# Nanobody variants against a Bacillales cobalamin biosynthesis protein

A lone tryptophan, the only one in the target sequence, sits on a strand with a tyrosine nearby. The target is a cobalamin biosynthesis protein from Bacillales, or possibly one domain of it.

Target: MNLEGFSKHLLICNGATCTRNGAEEVTETIREEVKKLELQNEIHTTKTLCNGQCKHGPIVVLYPHGTWYKKMNKEKSEELIRQLKEERSVNLDSELYYHDCKTFKNHESER

Starting nanobody: QVQLQESGGGLVQAGGSLRLSCAASGTSFKILFAGWYRQAPGKEREFVATIIGGVLTNYADSVKGRFTISRDNAKNTVYLQMNSLKPEDTAVYYCAVTLPGENELGYWGQGTQVTVSS

In silico complex, binder last:
């Protein structure tokens, strides 16, 4: 398999903690929604191991954009793919990190 | 079949440095996601560092500023540069990788011992 032609890559954490919190359902939902919306040639999905944020899991990372989504579930997964199809700013109210063209920022703000 | 070769562990004095390597073989796919994890005796395996696509890095707070994860795409190898080592860094270090064309959860190395003496 090669990634030539894809514009987006979703990395779906399936580490132990994310799996306990529902990452398999998130993976299935994302993949079904990508197929349903005919995005198979634009969005690639890959299951990954723990990325250090599994306590906020399930985690999905949008590559190369750099946005990290926390506490993903079926509804948010469907909405993510729908918003990505529309090619506008994604807003799920679940962002853990985003990239502001300089550094990554914690979306829940510092405490 | 995919295999991970970890190397670079050993005994080092506090304040010293080690560089761990994790090379993937048995595949034509390049490492997309990689992470280093460690397990001290009697403790659960803990996250140390990850790298995605060569640029998206994340570190545990306990190692920020001292450890650097990197990737050599040509060698299909991931590194963990460990500087300013402390006795509490003593653990078995494991690498894990995900290859984009495999669609599997990932592959784990067998682990390499790092021991930091005072």
């Amino acid at each position: 398999m090669n990634l030539e032609g894809f514009s987006k890559h979703l990395l779906i954490c399936n580490g132990a903690t994310c799996t306990r919190n529902g990452a398999e359902e998130v993976t299935e939902t994302i993949r079904e929604e990508v197929k349903k919306l005919e995005l198979q040639n634009e969005i690639h999905t890959t299951k990954t191991l723990c990325n250090g944020q599994c306590k906020h899991g399930p985690i999905v990372v949008l590559y190369p954009h750099g946005t990290w989504y926390k506490k993903m579930n079926k509804e948010k997964s469907e909405e993510l793919i729908r918003q990505l199809k529309e090619e506008r700013s994604v807003n799920l109210d679940s962002e853990l990190y985003y990239h502001d063209c300089k550094t990554f920022k914690n979306h829940e703000s510092e405490r | 079949q995919v295999q991970l070769q970890e190397s670079g562990g050993g005994l080092v004095q506090a304040g010293g440095s080690l560089r761990l390597s994790c090379a993937a073989s048995g595949t034509s796919f390049k490492i997309l996601f990689a992470g280093w994890y460690r397990q001290a005796p009697g403790k659960e395996r803990e996250f140390v560092a990850t790298i995605i696509g060569g640029v998206l890095t994340n570190y545990a707070d306990s190692v920020k500023g001292r450890f650097t994860i990197s990737r050599d795409n040509a060698k299909n190898t991931v590194y963990l540069q460990m500087n300013s080592l402390k006795p509490e860094d003593t653990a078995v270090y494991y690498c894990a990788v995900t290859l984009p064309g495999e669609n599997e959860l990932g592959y784990w190395g067998q682990g390499t011992q790092v021991t930091v003496s005072s």

Every structure and binding effect here comes from computation, not experiment. Nanobody numbering is sequential along the chain, and all replacements are in the nanobody.

## p.Ile52Leu, p.Ala96Ser, p.Val97Leu and p.Tyr107Ile

These CDR2 and CDR3 positions have no assignable partners, because the starting design cannot be placed reliably. On evaluation, the variant is predicted to bind more weakly than the start, which remains the running best. Its placement is also uncertain, so contacts offer no explanation.

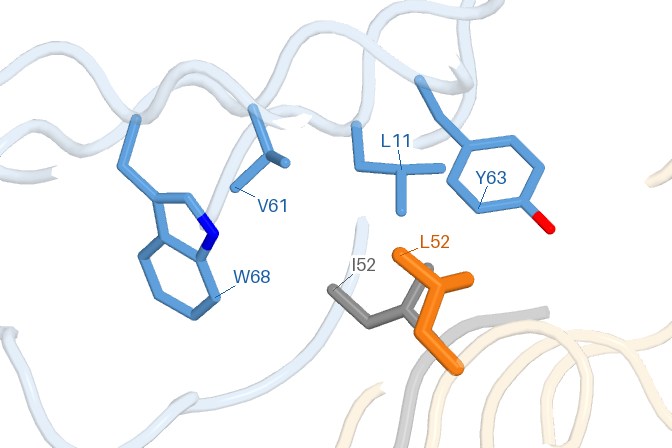
The p.Ile52Leu site with target Leu11, Val61, Tyr63 and Trp68; close-ups show old side chains gray, new ones orange and target residues blue. Only one of the repeated predictions is pictured each time, with dashes for its possible hydrogen bonds; only those that persist from model to model count as bonds in the text.

## p.Phe33Gln and p.Glu104Asp

Neither Phe33 (CDR1) nor Glu104 (CDR3) has known contacts. Assessed together, the replacements outperform the running best in prediction and are kept. A defined pose appears: Gln33 hydrogen-bonds to the target's Leu49 backbone, while Asp104 grazes target Lys47. The amide may supply an anchor that a phenyl ring cannot, though either change could be responsible.

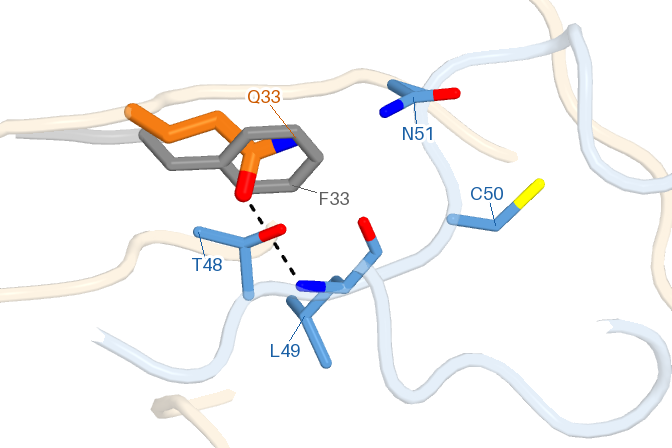
The p.Phe33Gln site with target Thr48, Leu49, Cys50 and Asn51.

## p.Leu32Val, p.Leu56Gln, p.Thr98Val and p.Gly106Asn

Leu32 (CDR1) lies against target His9, Leu11 and Thr46, and Leu56 (CDR2) against target Gly66. In CDR3, Thr98 meets target Thr48 and Gly106 brushes Leu49. With these replacements, predicted binding improves, and all carry forward.

Gln56 hydrogen-bonds to target Tyr63, Trp68 and the Gly66 backbone, a plausible source of the gain that leucine cannot offer. Val32 keeps target His9 and Leu11, Val98 rests on Leu49, and Asn106 stays marginal. Asp104 also bonds to the target's Lys47 backbone, and the Ile52 backbone to target Tyr63.

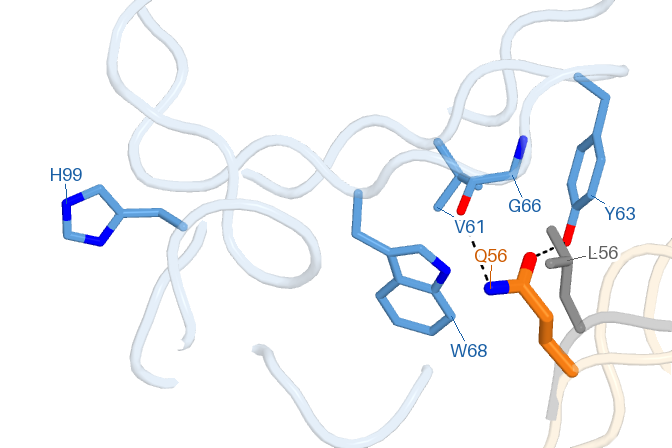
The p.Leu56Gln site with target Val61, Tyr63, Gly66 and Trp68.

## p.Phe29Ser, p.Gln33Arg, p.Gly53Ala and p.Asn58Ile

In CDR1, Phe29 covers target Met1 and Asn2, and Gln33 bonds to the Leu49 and Cys50 backbone. In CDR2, Gly53 skims target Tyr63 and Asn58 bonds to the Asn51 backbone. By the model's reckoning, this variant is a far weaker binder than the running best, and it is dropped. No reliable pose remains, perhaps because both backbone-binding amides are gone.

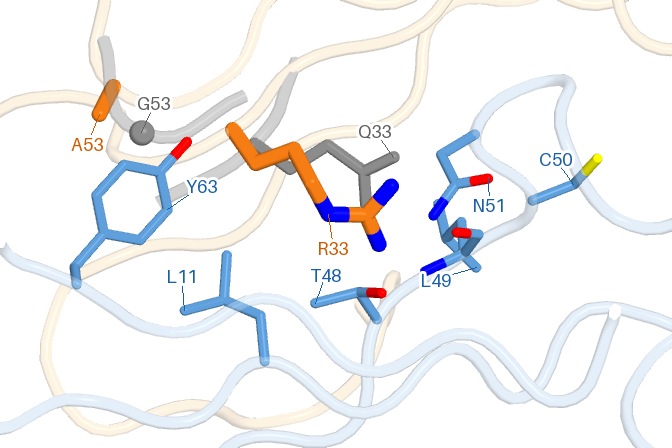
The p.Gln33Arg and p.Gly53Ala sites, overlaid on the earlier pose, with target Leu49, Cys50 and Tyr63.

## p.Gln33Phe and p.Ile52Phe

Gln33 holds the target's Leu49 and Cys50 backbone, and Ile52 sits against target Leu11 and Trp68. Here the pair sharply lowers predicted binding and is discarded. The nanobody can no longer be placed with confidence. Phe33 cannot make the amide's hydrogen bonds, and either ring may crowd the interface.

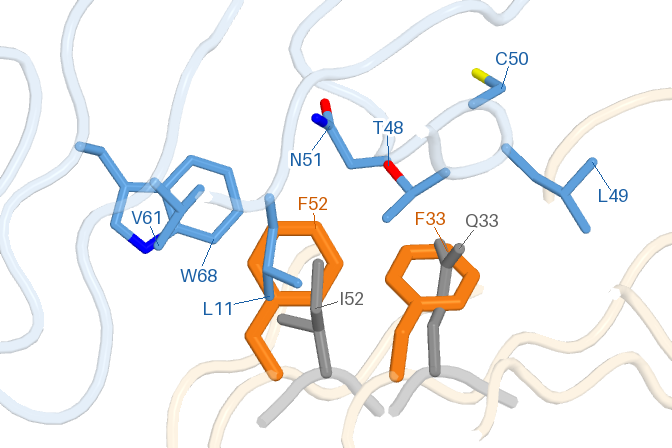
The p.Gln33Phe and p.Ile52Phe sites with target Leu11, Leu49, Cys50 and Trp68.

## p.Pro100Leu

Pro100 in CDR3 touches target Leu3. Relative to the running best, the variant is predicted to bind better, and it takes over. Leu100 reaches target Asn2 as well as Leu3, and Asn58 gains a hydrogen bond to target Gln53. This lone replacement earns the credit, probably because leucine covers more of the target's N-terminal loop.

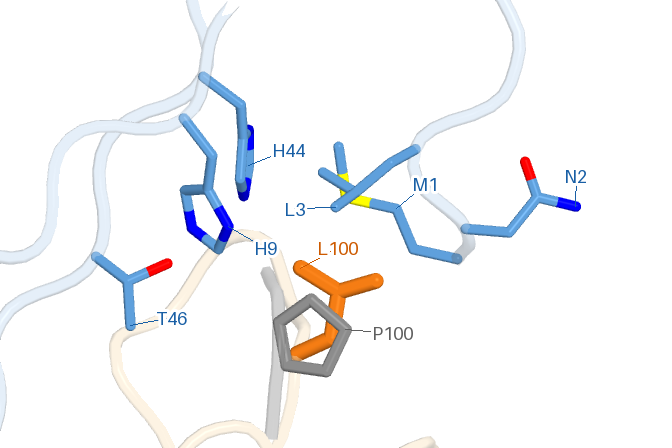
The p.Pro100Leu site with target Met1, Asn2 and Leu3.

## p.Val32Leu and p.Ile52Phe

Val32 contacts target His9 and Leu11, and Ile52 contacts Tyr63 and Trp68. This variant is computed to bind more weakly than the running best and is set aside. Leu32 meets target His9 and Thr46, while Phe52 moves to Leu11 and Asn51. Asn103 gains bonds to the target backbone, but Gln56 and Asn58 lose theirs, suggesting that the added bulk displaces CDR2.

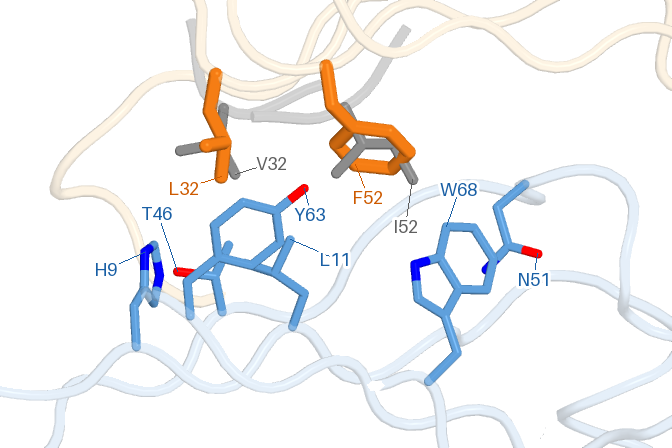
The p.Val32Leu and p.Ile52Phe sites with target His9, Leu11, Tyr63 and Trp68.

## p.Val32Ile, p.Gln33Met, p.Leu100Tyr and p.Asn106Ser

Val32 meets target His9 and Leu11, Gln33 the Leu49 and Cys50 backbone, Leu100 target Asn2 and Leu3, and Asn106 target Leu49. In the assessment, the variant greatly underperforms the running best in predicted binding and is not kept. Met33 lies along target Thr48, Leu49 and Asn51 without hydrogen bonds, a likely cost. Ile32 makes only faint contact, Tyr100 retains just target Leu3, and Ser106 stays on Leu49.

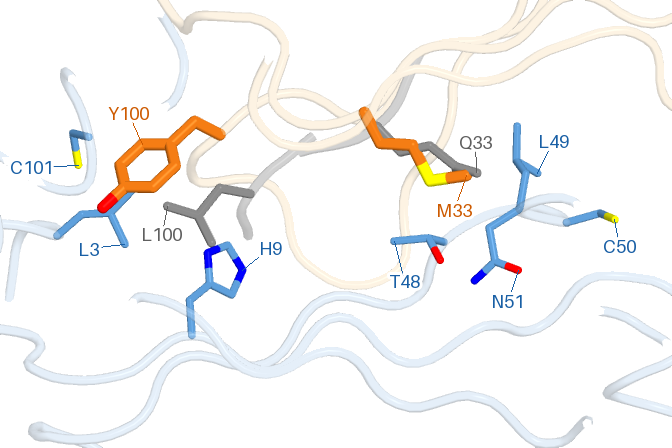
The p.Gln33Met and p.Leu100Tyr sites with target Leu3, Leu49 and Cys50, the old binder overlaid on the new pose.

## p.Val32Leu, p.Gln33Tyr, p.Gly54Asn and p.Gln56Gly

Val32 rests on target His9 and Leu11, and Gly54 (CDR2) has no steady partner. Gln33 bonds to the target's Leu49 and Cys50 backbone, and Gln56 to Tyr63, Trp68 and Gly66. With these replacements, modelled binding weakens greatly, so the running best stands. The pose becomes indeterminate, plausibly through the loss of both glutamines.

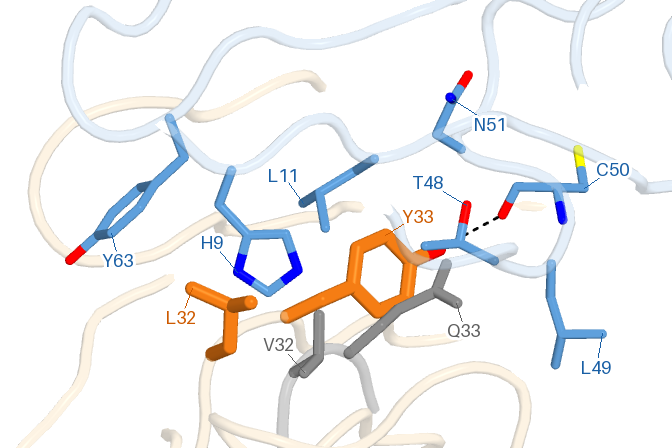
The p.Val32Leu and p.Gln33Tyr sites with target His9, Leu11, Leu49 and Cys50.

## p.Ser28Ile, p.Phe29Ser, p.Gln33Tyr and p.Gln56Gly

In CDR1, Ser28 has no steady partner and Phe29 grazes target Met1. Gln33 bonds at target Leu49 and Cys50, and Gln56 at Tyr63, Gly66 and Trp68. The model reckons this variant a much weaker binder, and it is dropped. The pose shifts: Tyr33 meets target Leu11 and Thr48, and Val32 leaves His9 and Leu11 for Tyr63. Ile28, Ser29 and Gly56 make no lasting contact. The glutamines may have been holding the nanobody in register.

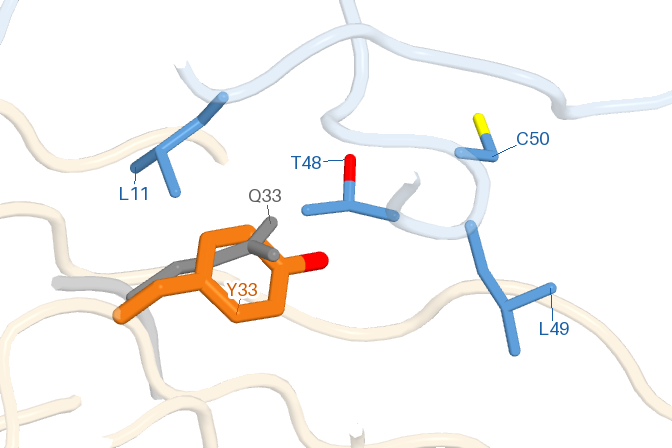
The p.Gln33Tyr site with target Leu11, Thr48 and Leu49, the old binder overlaid on the new pose.

## p.Val55Gly

Val55 in CDR2 only brushes target Phe104. Here the replacement lowers predicted binding and is not kept. Gly55 has no steady contact, Ile52 leaves target Tyr63, and Gln56 loses its bond to the Gly66 backbone. In this background, glycine may loosen the loop around its neighbors.

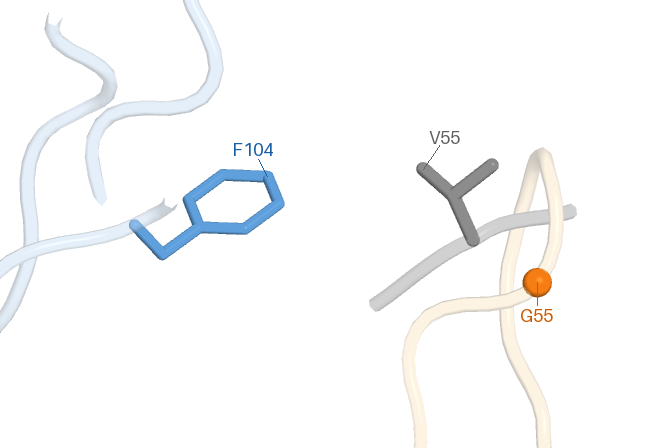
The p.Val55Gly site with target Phe104.

## p.Gln33Tyr and p.Gln56Gly

Gln33 bonds to the target's Leu49 and Cys50 backbone, while Gln56 bonds to Tyr63, Trp68 and Gly66 and touches Phe104. Relative to the running best, the variant is expected to bind far worse, and it is discarded. No dependable pose emerges. This pair thus suffices for a large predicted loss, though each replacement's share is unknown.

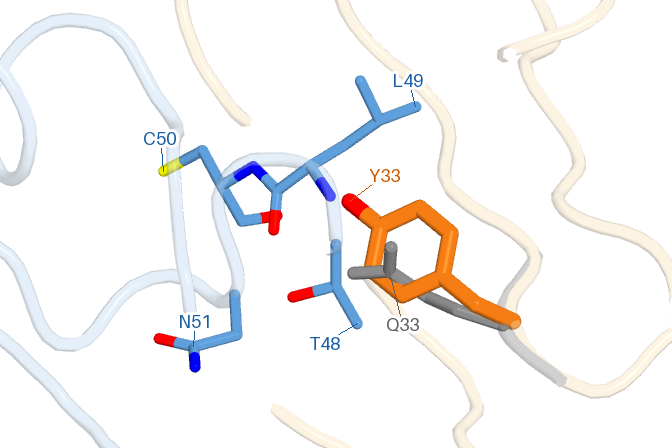
The p.Gln33Tyr site, overlaid on the earlier pose, with target Leu49, Cys50 and Asn51.

## p.Ile52Leu and p.Gly53Ile

Ile52 lies against target Tyr63 and Trp68, and Gly53 just reaches Tyr63. On evaluation, this variant is predicted to bind more strongly and becomes the running best. Leu52 contacts target Leu11, Val61 and Trp68, while Ile53 covers Leu11 and Tyr63. Together they probably bury this hydrophobic patch more fully. Leu52 also appeared in the first, weaker variant, so its value may depend on context.

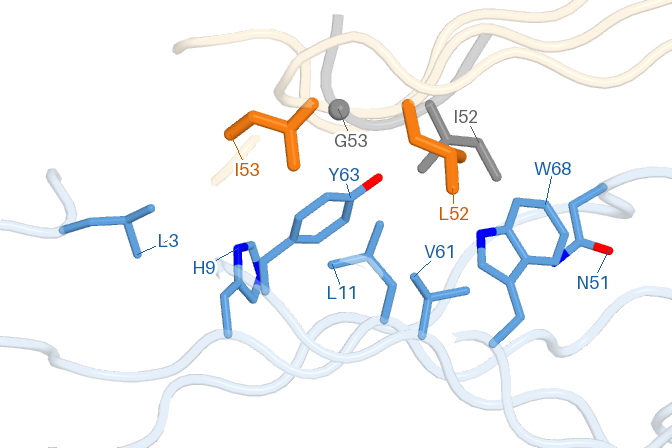
The p.Ile52Leu and p.Gly53Ile sites with target Leu11, Val61, Tyr63 and Trp68.

## p.Val32Ile and p.Val98Thr

Val32 touches target His9, Leu11 and Thr46, and Val98 touches Leu49. Assessed together, the replacements fall far short of the running best in prediction and are dropped. Ile32 loses target Thr46, Thr98 only skims Thr46 through Leu49, and Gln56 loses its bond to Trp68. The size of the loss from such modest changes suggests a tight fit.

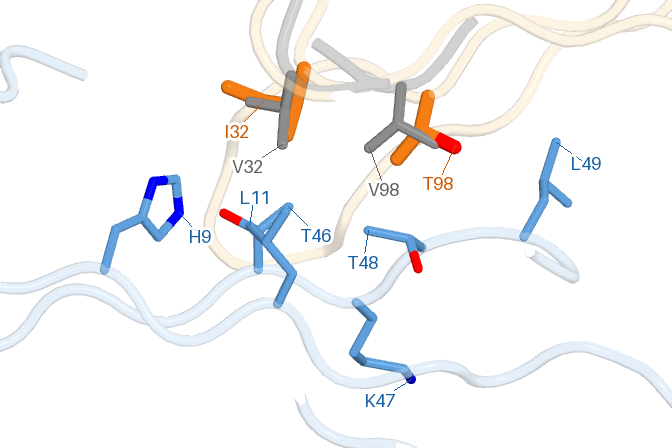
The p.Val32Ile and p.Val98Thr sites with target His9, Leu11, Thr46 and Leu49.

## p.Val55Gly and p.Glu102Asp

Val55 now has no steady partner, and Glu102 (CDR3) grazes target Met1. With this pair, computed binding improves, and both carry forward. Asp102 settles against target Met1 as Leu100 leaves it, the Gly101 backbone bonds to target His44, and Gly55 brushes Tyr63. The shorter acid may seat CDR3 better. Gly55 was unfavorable alone, but CDR2 has since changed, so the credit is uncertain.

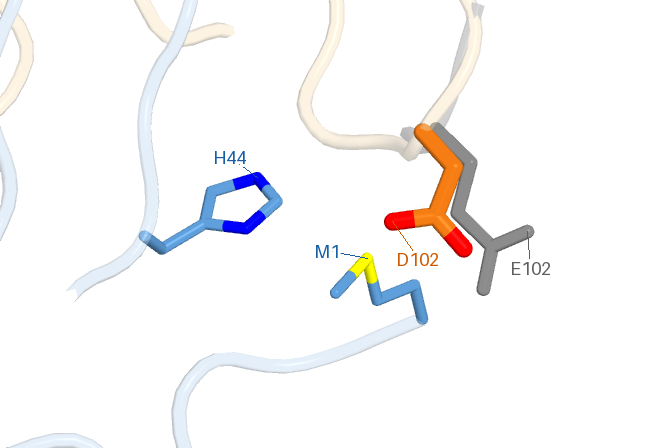
The p.Glu102Asp site with target Met1 and His44.

## p.Val32Ser, p.Gln56Tyr, p.Asn58Ser and p.Asp104Lys

Val32 meets target His9, Leu11 and Thr46. Gln56 bonds to target Tyr63, Gly66 and Trp68, and Asn58 to Asn51, Gln53 and Tyr97. Asp104 forms a salt bridge with target Arg31 and bonds to the Lys47 backbone. By the model's reckoning, the variant is a far weaker binder, and the running best stands. No credible pose survives. Among several possible causes, Lys104 brings positive charge toward basic target residues.

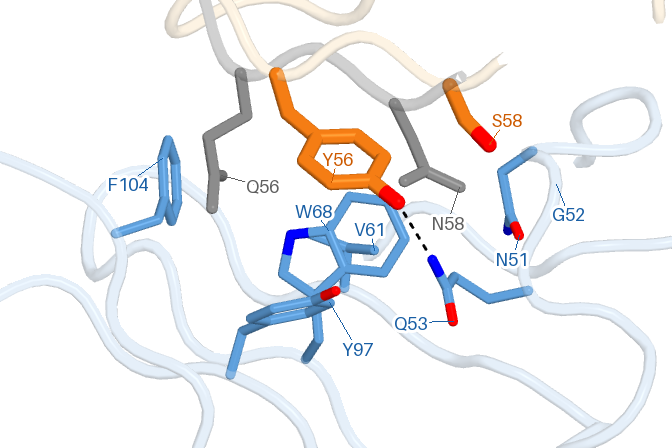
The p.Gln56Tyr and p.Asn58Ser sites with target Asn51, Gln53, Trp68 and Tyr97.

## p.Ile53Tyr and p.Gln56Gly

Ile53 rests on target Tyr63, and Gln56 bonds to Tyr63, Gly66 and Trp68. Here the pair greatly lowers predicted binding and is set aside. Tyr53 keeps target Tyr63 and adds a hydrogen bond to His9, but Gly56 only grazes Tyr63 and Phe104. The new bond apparently cannot make up for glutamine's network.

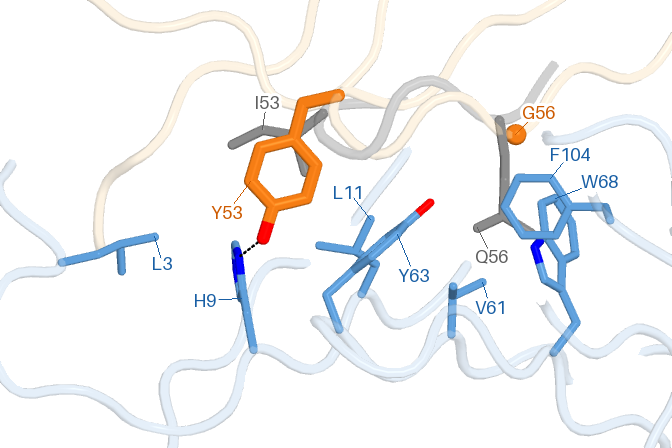
The p.Ile53Tyr and p.Gln56Gly sites with target His9, Tyr63, Trp68 and Phe104.

## p.Ile53Leu, p.Gly55Asp, p.Leu100Arg and p.Asp104Ala

Ile53 contacts target Tyr63, which Gly55 skims. Leu100 covers target Asn2 and Leu3, and Asp104 engages Arg31 and Lys47. Relative to the running best, this variant is predicted to bind far worse and is dropped. Its placement is unresolved. Removing the salt bridge and putting charges beside nonpolar surface could both contribute.

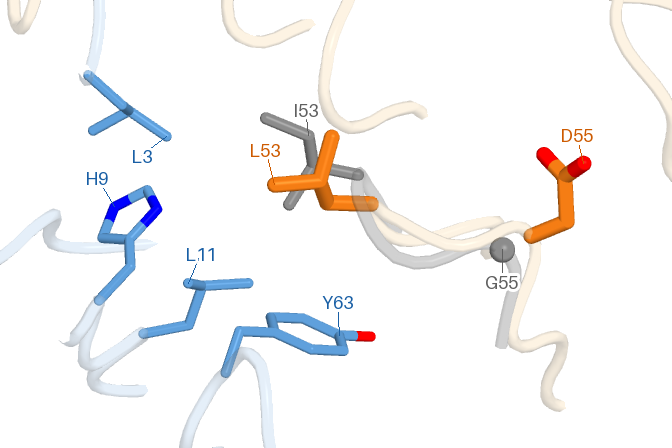
The p.Ile53Leu and p.Gly55Asp sites, overlaid on the earlier pose, with target His9, Leu11 and Tyr63.

## The resulting design and what the target wants

The overall best is the variant that added p.Val55Gly and p.Glu102Asp. It has a confidently modelled interface and is predicted to bind far better than the start.

Final nanobody: QVQLQESGGGLVQAGGSLRLSCAASGTSFKIVQAGWYRQAPGKEREFVATILIGGQTNYADSVKGRFTISRDNAKNTVYLQMNSLKPEDTAVYYCAVVLLGDNDLNYWGQGTQVTVSS

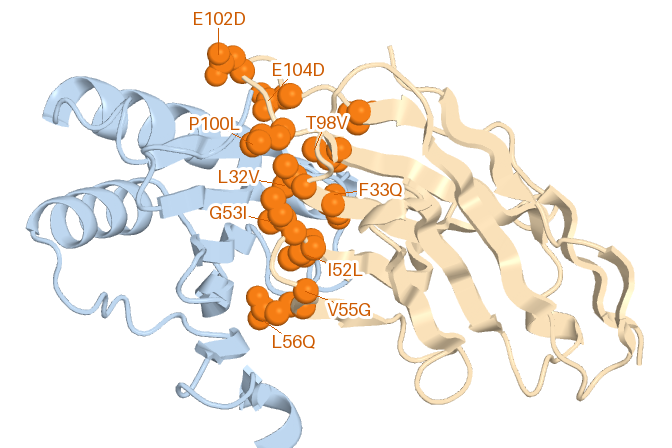
The final complex, target pale blue and nanobody pale orange, with side chains that differ from the start as orange spheres.

The predictions favor polar anchors around an aliphatic core. Nanobody Gln33 bonds to the target's Leu49 and Cys50 backbone, Gln56 to Tyr63, Gly66 and Trp68, and Asn58 to Asn51, Gln53 and Tyr97. Position 104 suits an acid facing target Arg31.

Nonpolar contacts favor valine at 32 against target His9, Leu11 and Thr46, leucine at 52 and isoleucine at 53 around target Tyr63, valine at 98 beside target Leu49, and leucine at 100 over target Asn2 and Leu3. Framework Tyr37, Phe47 and Trp108 add support along the target's Leu49 to Gly52 loop.

The predictions disfavor replacing either glutamine, enlarging Val32, putting aromatics at 52, 53 or 100, and removing the acid at 104. These warnings all come from combined replacements, so they remain inferences about individual positions.